The target is the carrier domain of surfactin synthase subunit 2 from Bacillus subtilis, and the binder is an antibody Fv, with each chain numbered sequentially from its first residue.

Target sequence: APETALEESLCRIWQKTLGIEAIGIDDNFFDLGGHSLKGMMLIANIQAELEKSVPLKALFEQPTVRQLAAYMEASA

Starting design, the first parent: VH: EVKLVESGGGLVQPGGSLRLSCATSGFTLDKYLMAWVRQPPGKALEWLAFIVAPESVETTDYSASVKGRFTISRDNSQSILYLQMNTLRAEDSATYYCARFDVDDPEDKYWGQGTLVTVSA VL: QVLMTQTPLSLPVSLGDQASISCRSSQSVRNSNGDDLLEWYLQKPGQSPKLLIYKASNRASGVPDRFSGSGSGTDFTLKISRVEAEDLGVYYCFQDLYFSLTFGGGTKLEIK

Folding the sequences together gives this model.
């Protein structure tokens, strides 16, 4: 379950991008049906909804909601 | 009918610049993930850059080989995708393609016919 | 970075022959849903690549049934049961599971 507002937002964005209803904050994007093109869309949705720029490489290296949220908070 | 037509290739000296254009028709350019891909003579295809703009907020990213030197952009009113290439090197010599990708449907991909860039002294 | 290795690099054939082209990835391209995100393209001289096979074994619309894809995980094969003149060109495998979209080095199908 999401523990922060950022994690809640990322869960919604994950769900929107992957077209799935349930996601845990420790689920790996690429294990949930993600791939490079959907990853590009995920990054774009983050920028559109949260006004935060996240390089695509960061998703590869931090592929869960928990990990990416921590990356984004550290980069603020 | 979806069409993509690249132009602007040519001969350029190392260190020079070119801007490639991709004229698009048959779809609304700003609704799709667009990319540039290149193919050096006799070698494999290499993706270079993408652009997508959900909710009209543009997001771009680049392969490591061109990041900092190349810029993808577009003019939605003219339906043209661009690739600005600066600080060109001999290894940038290739045929350059624009492409439209669909993130959910692998059959919904369209490619242009390519434009040749030759970087030589 | 996922490496995609194709063999052979050149495959000379006579028209009517069977052709078999191999693609090996350095990492599994199978996602958690069990789909292999592996595609095959044909690029004819002077043309852009055209999709033949997606998800390892599904023929794209309009692709003749003499083309078939097989394999899983890291090892994939494209077969052409009876080569026709229109099949000549360079074949590429392609993966899009991982971050960098990666094409194989190509296999040139040409007349003996």
């Amino acid at each position: 379950a999401p523990e922060t507002a950022l994690e809640e937002s990322l869960c919604r964005i994950w769900q929107k991008t992957l077209g799935i209803e349930a996601i845990g904050i420790d689920d790996n994007f690429f294990d949930l049906g993600g791939h490079s093109l959907k990853g590009m869309m995920l990054i774009a949705n983050i920028q559109a909804e949260l006004e935060k720029s996240v390089p695509l490489k960061a998703l590869f290296e931090q592929p869960t909601v928990r990990q990416l949220a921590a990356y984004m908070e550290a980069s603020a | 009918e979806v069409k993509l037509v690249e132009s602007g290739g040519g001969l350029v000296q190392p260190g020079g610049s070119l801007r490639l254009s991709c004229a698009t028709s048959g779809f609304t350019l700003d609704k799709y993930l667009m990319a540039w891909v290149r193919q050096p003579p006799g070698k494999a295809l290499e993706w270079l850059a993408f652009i997508v703009a959900p909710e009209s907020v543009e997001t771009t990213d680049y392969s490591a080989s061109v990041k900092g030197r190349f810029t993808i952009s577009r003019d939605n009113s003219q339906s043209i995708l661009y690739l600005q290439m600066n600080t060109l090197r001999a290894e940038d010599s290739a045929t350059y393609y624009c492409a439209r990708f669909d993130v959910d449907d692998p059959e919904d991909k369209y490619w242009g016919q390519g434009t040749l860039v030759t970087v030589s002294a | 970075q996922v490496l995609m290795t194709q063999t052979p690099l050149s495959l000379p054939v006579s028209l009517g022959d069977q052709a078999s082209i191999s693609c090996r990835s350095s990492q599994s391209v199978r996602n958690s849903n069990g789909d292999d995100l592996l595609e095959w393209y044909l690029q004819k001289p002077g043309q852009s690549p055209k999709l033949l096979i997606y998800k390892a074994s599904n023929r794209a619309s309009g692709v003749p049934d003499r083309f078939s894809g097989s394999g899983s995980g890291t090892d994939f094969t494209l077969k052409i049961s009876r080569v026709e003149a229109e099949d000549l060109g360079v074949y590429y495998c392609f993966q899009d599971l991982y971050f960098s979209l990666t094409f194989g080095g190509g296999t040139k199908l040409e007349i003996k």

Every structure and every binding outcome described here was computed; none was measured in a laboratory.

The first mutant carried VH P54D, a change in CDR-H2. It was predicted to bind worse than the parent, which therefore stayed in place. P54 had rested against the target's A44, a small nonpolar residue on a helix. D54 had no position the model could settle on with confidence, so no replacement contact can be described. A likely reason is that a charged carboxylate gains little beside alanine, whereas proline's compact nonpolar ring suits it.

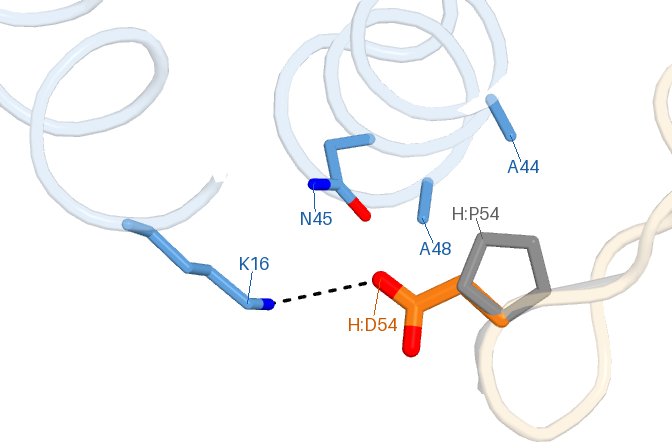
Close-up of VH P54D, with the old side chain in gray, the new one in orange and the target's K16, A44, N45 and A48 in blue. Dashes in these pictures mark polar contacts in a single prediction; the text counts only contacts that most of the models share.

Next came VH E55Y, one position along in the same loop. The mutant was predicted to bind about the same as the parent and was not carried forward. E55 had made only slight contact with the target's K16 and A48. Y55 formed a hydrogen bond to K16 and lay against A48, but the neighboring V57 lost its contact with the target's Q47. The gain and the loss may have roughly offset each other.

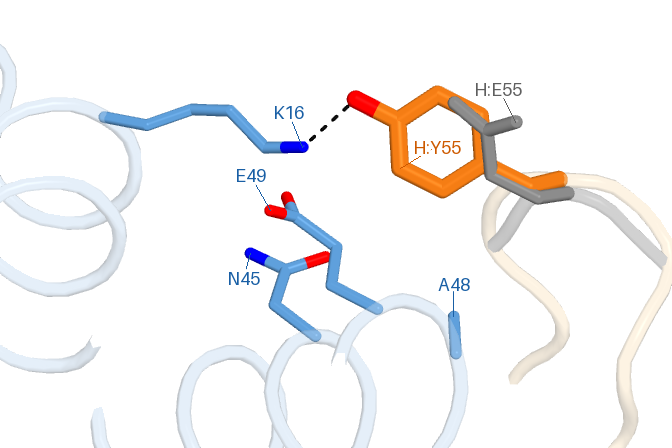
Close-up of VH E55Y beside the target's K16, N45, A48 and E49.

VH L33R altered CDR-H1, where L33 lay against the target's M40. This mutant was predicted to bind far worse, and the parent was kept. R33 could not be placed with confidence, so its own contacts remain unknown. The plain inference is that arginine, long and positively charged, is poorly suited to a spot where leucine had met the nonpolar side chain of methionine.

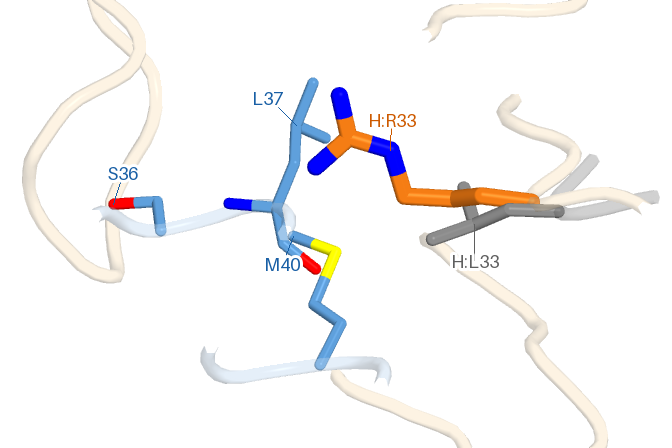
Close-up of VH L33R, with the mutant laid onto the parent's pose near the target's S36, L37 and M40.

In the light chain, VL Y98M changed a CDR-L3 residue. Predicted binding was about the same, so the parent did not change. Y98 had used its backbone to hydrogen-bond to the target's S36 while its side chain touched F60. M98 kept the contact with F60 and added one with F30, but the hydrogen bond to S36 was gone. Flexible, nonpolar methionine can plausibly sit well against phenylalanine, which may have made up for the lost polar contact.

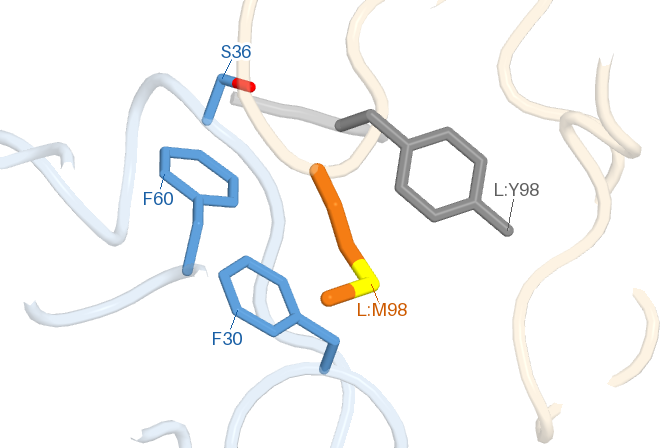
Close-up of VL Y98M near the target's F30, S36 and F60.

VL S32G removed a side chain from CDR-L1. The mutant was predicted to bind better and became the new parent. S32 had touched the target's D31 and hydrogen-bonded through its side chain to D31's backbone. G32 instead paired backbone to backbone with F30. Elsewhere, the backbone of VL L97 gained a hydrogen bond to S36, while VL F99 lost contact with K57. Having no side chain, glycine may have let the loop's backbone come closer to the target.

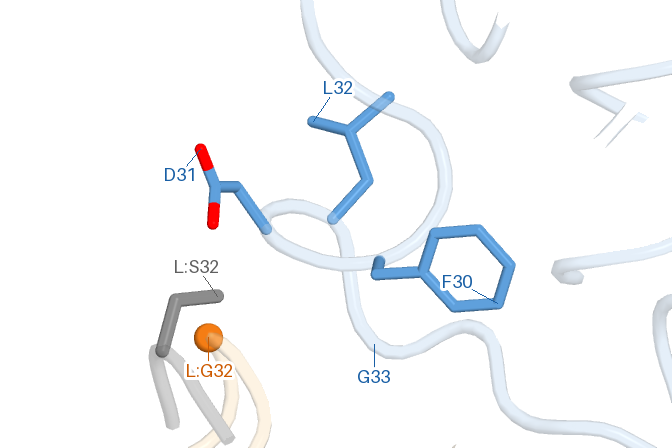
Close-up of VL S32G beside the target's F30, D31, L32 and G33.

VH L33F returned to the CDR-H1 position, now with an aromatic ring. It was predicted to bind worse, and the S32G parent was retained. F33 kept the contact with the target's M40 and also reached L37. Against that, VH D61 lost its side-chain hydrogen bond to the backbone of L56, and VL L101 lost contact with S36. The larger ring may have been accommodated only at the expense of these neighbors.

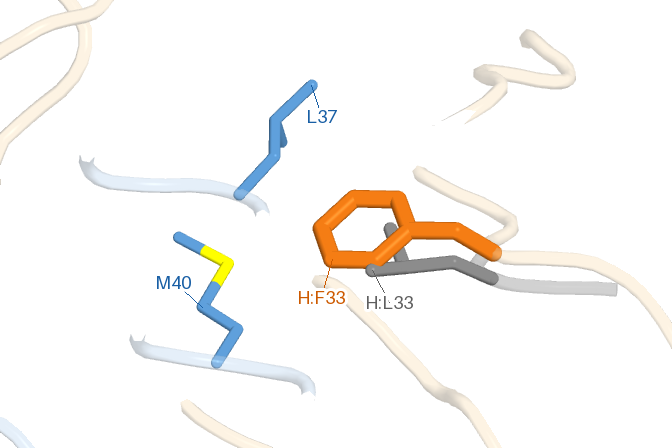
Close-up of VH L33F against the target's L37 and M40.

VH E58T replaced a charged CDR-H2 residue with a smaller, neutral one. The mutant was predicted to bind about the same, and the parent stood. Before and after, the residue's contact was a hydrogen bond from its backbone to the target's Q47. Because the side chain took no part in that bond, exchanging it probably mattered little.

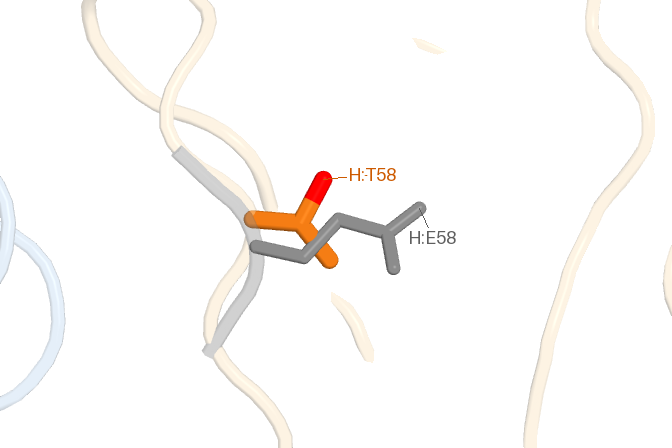
Close-up of VH E58T, where no target residue lies close enough to be drawn.

Three mutations were then made together: VH E55G in CDR-H2, and VL D96H and VL Y98A in CDR-L3. The triple mutant was predicted to bind better and became the parent. In the preceding model E55 had formed a salt bridge with the target's K16 but also sat near the like-charged E49; G55 made only marginal contact with A48. H96 kept the backbone hydrogen bonds to S36 and placed its side chain against H35. A98 kept its backbone bond to S36 but gave up the tyrosine's contact with F60.

Further changes appeared around them. VL N31 gained a side-chain hydrogen bond to the backbone of G34, while VH V57 lost A48, VH E58 lost its bond to Q47 and VH F101 lost L37. One plausible reading is that new light-chain contacts outweighed the heavy-chain losses, but the three mutations were not separated, so none can be credited alone.

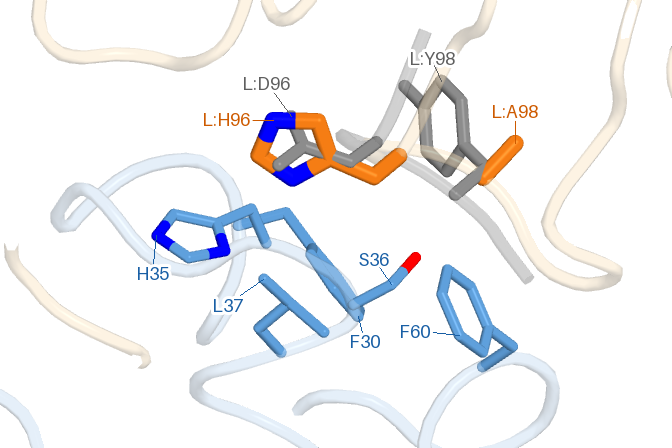
Close-up of VL D96H and Y98A near the target's F30, H35, S36, L37 and F60.

VL L97I tested a different branched aliphatic side chain in CDR-L3. This mutant was predicted to bind worse, and the triple-mutant parent was kept. I97 still touched the target's H35, and its backbone still hydrogen-bonded to S36, exactly as L97 had. The contacts therefore do not explain the result. The side chains differ in shape, though nothing here shows that shape was the cause.

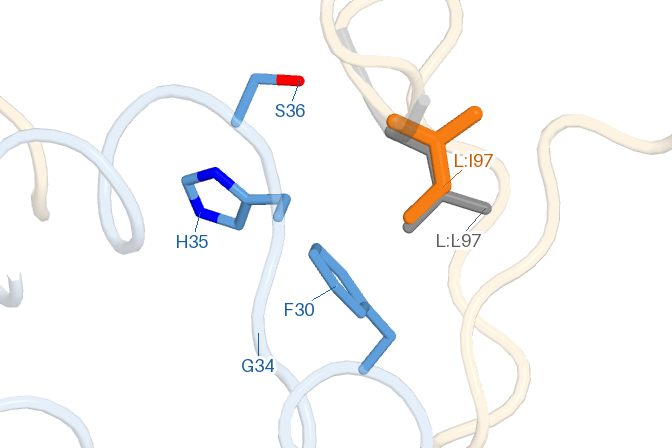
Close-up of VL L97I beside the target's F30, G34, H35 and S36.

VL F99Y added a hydroxyl group to an aromatic residue in CDR-L3. It was predicted to bind better and was carried forward. F99 had lain against the target's L56 and F60; Y99 held both and touched K57 as well. VL H96 also gained a hydrogen bond to H35. Two heavy-chain hydrogen bonds disappeared, from T59 to Q47 and from D61 to the backbone of L56. Tyrosine may suit this mixed surface because it pairs an aromatic ring with a polar end.

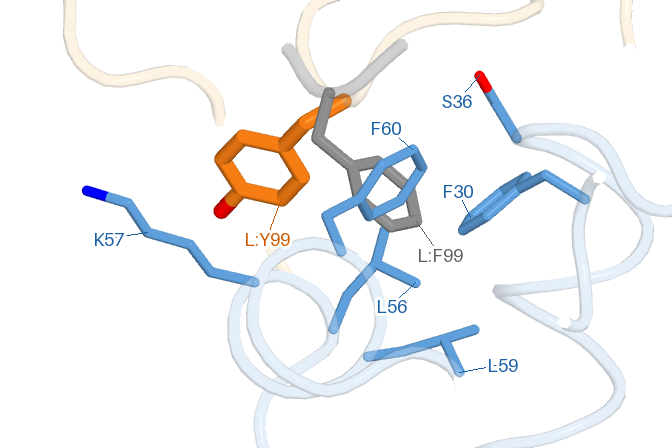
Close-up of VL F99Y near the target's F30, S36, L56, K57, L59 and F60.

VL Y99W enlarged the aromatic group at that same position. The mutant was predicted to bind worse, so Y99 remained in the parent. W99 touched K57 and F60 but no longer L56, and H96 lost its hydrogen bond to H35. The heavy-chain bonds from T59 to Q47 and from D61 to the backbone of L56 came back, evidently without making up the difference. Tryptophan's bulk may simply fit less well here.

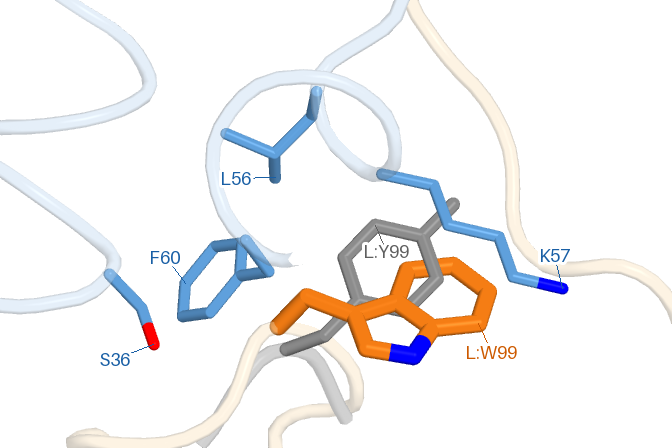
Close-up of VL Y99W beside the target's S36, L56, K57 and F60.

VL N31S shortened a polar side chain in CDR-L1. Predicted binding was worse, and the parent was unchanged. N31 had hydrogen-bonded through its side chain to the backbone of the target's G34. S31 lost that bond and was left with slight contact to F30 and G34. Serine is polar too, but it is shorter, which may be why it did not replace the asparagine's bond.

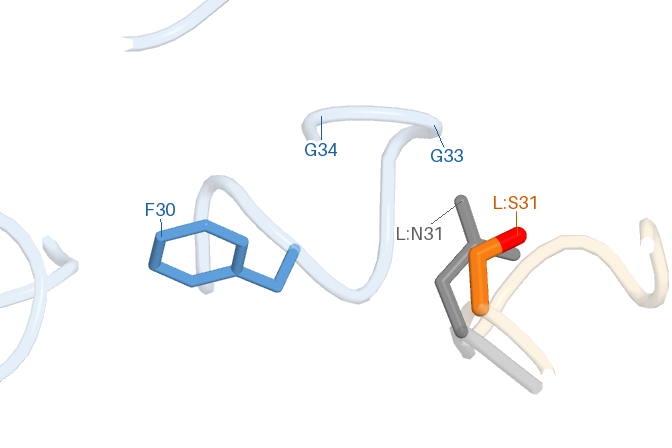
Close-up of VL N31S near the target's F30, G33 and G34.

VH L33I brought a third substitution to the CDR-H1 position. This one was predicted to bind better and became the parent. L33 had touched only the target's M40, whereas I33 met both L37 and M40, and VH F50 gained a contact with L56. F33 had also reached L37 and M40 yet fared worse, so touching that pair is not enough by itself. A compact aliphatic side chain may fill the space with less disturbance than an aromatic ring.

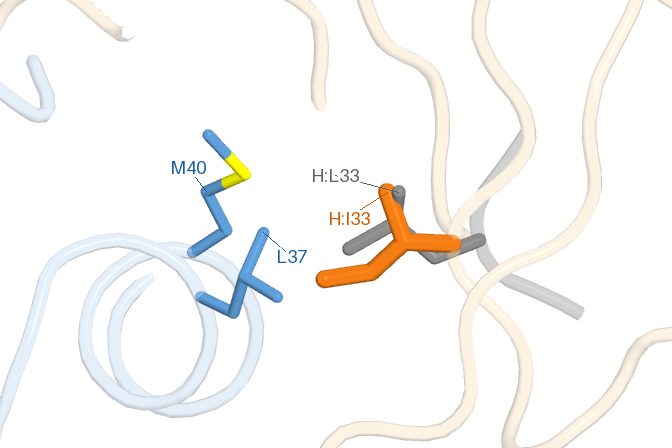
Close-up of VH L33I against the target's L37 and M40.

Another triple mutant combined VH T59S in CDR-H2 with VL Y99F and VL L101D in CDR-L3. It was predicted to bind far worse, and the parent was kept. S59 retained contact with the target's A44 but lost I43. F99 kept L56 and F60 but lost K57. D101 gave up the contacts of L101 with S36 and M40 for a hydrogen bond to S36.

H96 also lost both its hydrogen bond to H35 and its contact with that residue. VH D61 regained its bond to the backbone of L56, and L97 now paired backbone to backbone with S36. Losing nonpolar contact at several points fits the large predicted drop, but how much each mutation contributed is unknown.

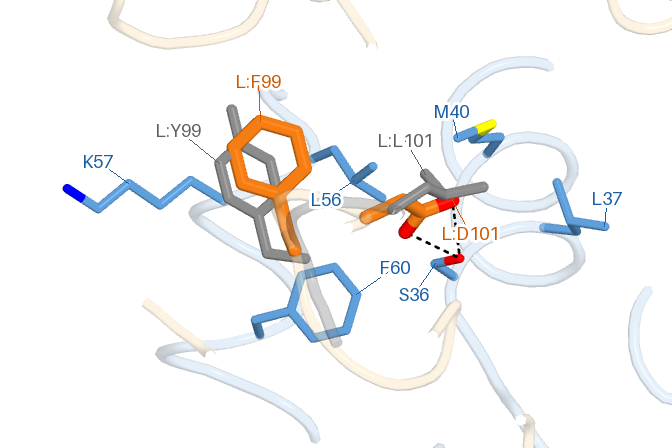
Close-up of VL Y99F and L101D near the target's S36, L37, M40, L56, K57 and F60.

VL L37Y put a larger, aromatic residue at the end of CDR-L1. The mutant was predicted to bind far worse, leaving the parent in place. Both L37 and Y37 lay against the target's H35, and VH T59 even regained its hydrogen bond to Q47. These contacts do not account for so large a drop. Tyrosine's extra size could have strained the surroundings, but that is only a possibility.

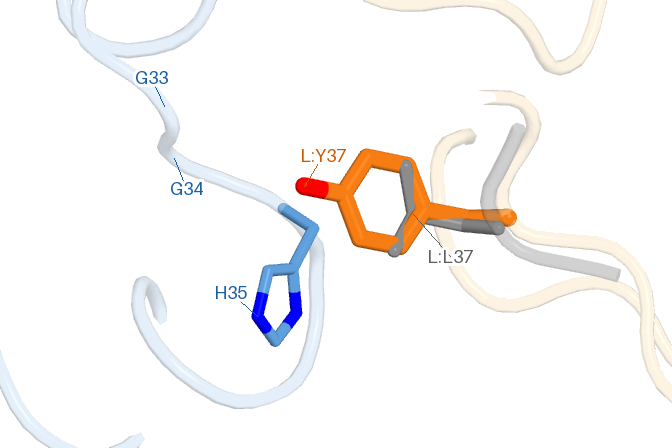
Close-up of VL L37Y beside the target's G33, G34 and H35.

VH K109R exchanged one positively charged residue for another in CDR-H3. It was predicted to bind better and was carried forward. K109 had no steady contact with the target, and R109 came only marginally close to L37. So slight a change at the interface does not explain the gain, and the charge was the same before and after.

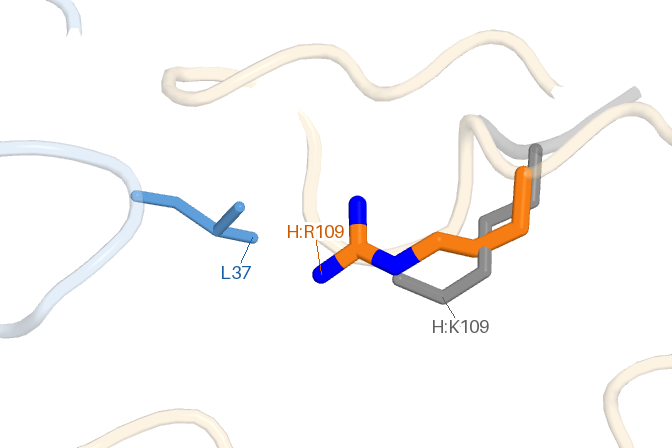
Close-up of VH K109R near the target's L37.

VL L101W placed a large aromatic residue in CDR-L3. This mutant was predicted to bind worse, and the K109R parent stood. L101 had touched the target's S36 and M40. W101 hydrogen-bonded to S36 and touched L37 and M40, while VH P54 gained M41. More contacts did not bring better predicted binding; the bulk of tryptophan may have carried a cost that the contacts do not show.

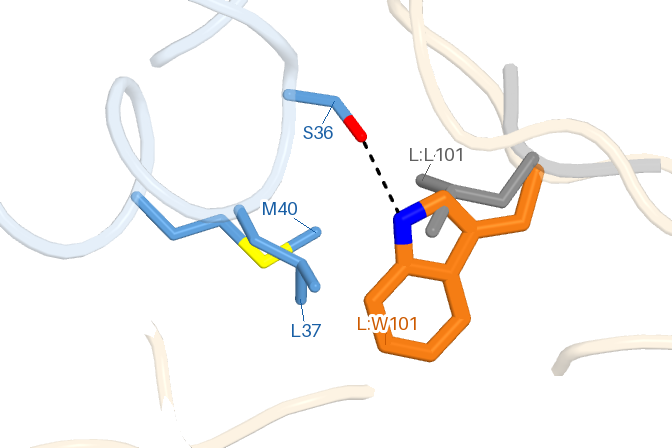
Close-up of VL L101W beside the target's S36, L37 and M40.

The best design overall was therefore the K109R parent, which combines VH L33I, E55G and K109R with VL S32G, D96H, Y98A and F99Y. It was predicted to bind far better than the starting design, with a confidently modelled interface.

Final design: VH: EVKLVESGGGLVQPGGSLRLSCATSGFTLDKYIMAWVRQPPGKALEWLAFIVAPGSVETTDYSASVKGRFTISRDNSQSILYLQMNTLRAEDSATYYCARFDVDDPEDRYWGQGTLVTVSA VL: QVLMTQTPLSLPVSLGDQASISCRSSQSVRNGNGDDLLEWYLQKPGQSPKLLIYKASNRASGVPDRFSGSGSGTDFTLKISRVEAEDLGVYYCFQHLAYSLTFGGGTKLEIK

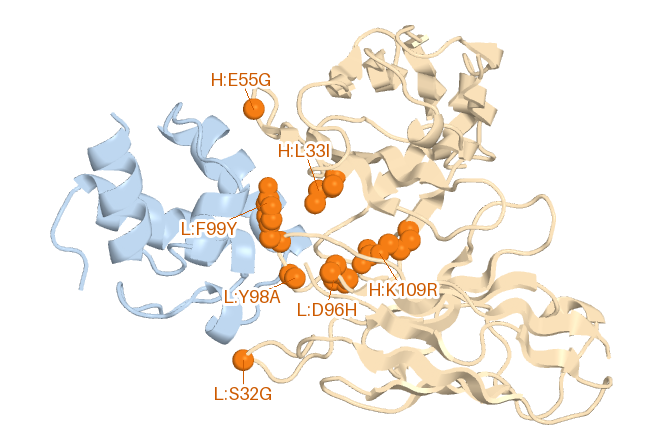
The whole final complex, with the target in pale blue, the binder in pale orange and the side chains that differ from the start shown as orange spheres.

For this target, the predictions favor a heavy chain that covers the helix residues L37, M40, M41 and A44 with modest nonpolar side chains. At VH 33, isoleucine did best, phenylalanine fared worse than leucine, and arginine was strongly disfavored. F50, V52 and V103 supply more of this nonpolar surface, though none was varied. P54 is best kept over aspartate, and T59 is worth keeping for its contacts with I43 and A44, although its serine variant was tested only in company. Positions 55 and 58 look more tolerant.

The light chain needs more specific polar and backbone contacts. The predictions favor glycine at VL 32, where the backbone pairs with F30, and asparagine at VL 31, whose side chain reaches the backbone of the G33–G34 turn. Leucine should stay at VL 37 and 97, beside H35. Histidine at 96 and alanine at 98 belong to a successful combination, but their separate value is unproven. At VL 99, tyrosine suits L56, K57 and F60 better than phenylalanine or tryptophan. At VL 101, leucine is the safest choice beside S36 and M40: tryptophan was worse, and aspartate appeared only in a combination that failed badly.

What to avoid, then, is charge placed against the nonpolar helix surface and extra bulk where a compact side chain already fits. Counting contacts is not a sufficient guide, since several mutants kept or gained them and were still predicted to bind worse.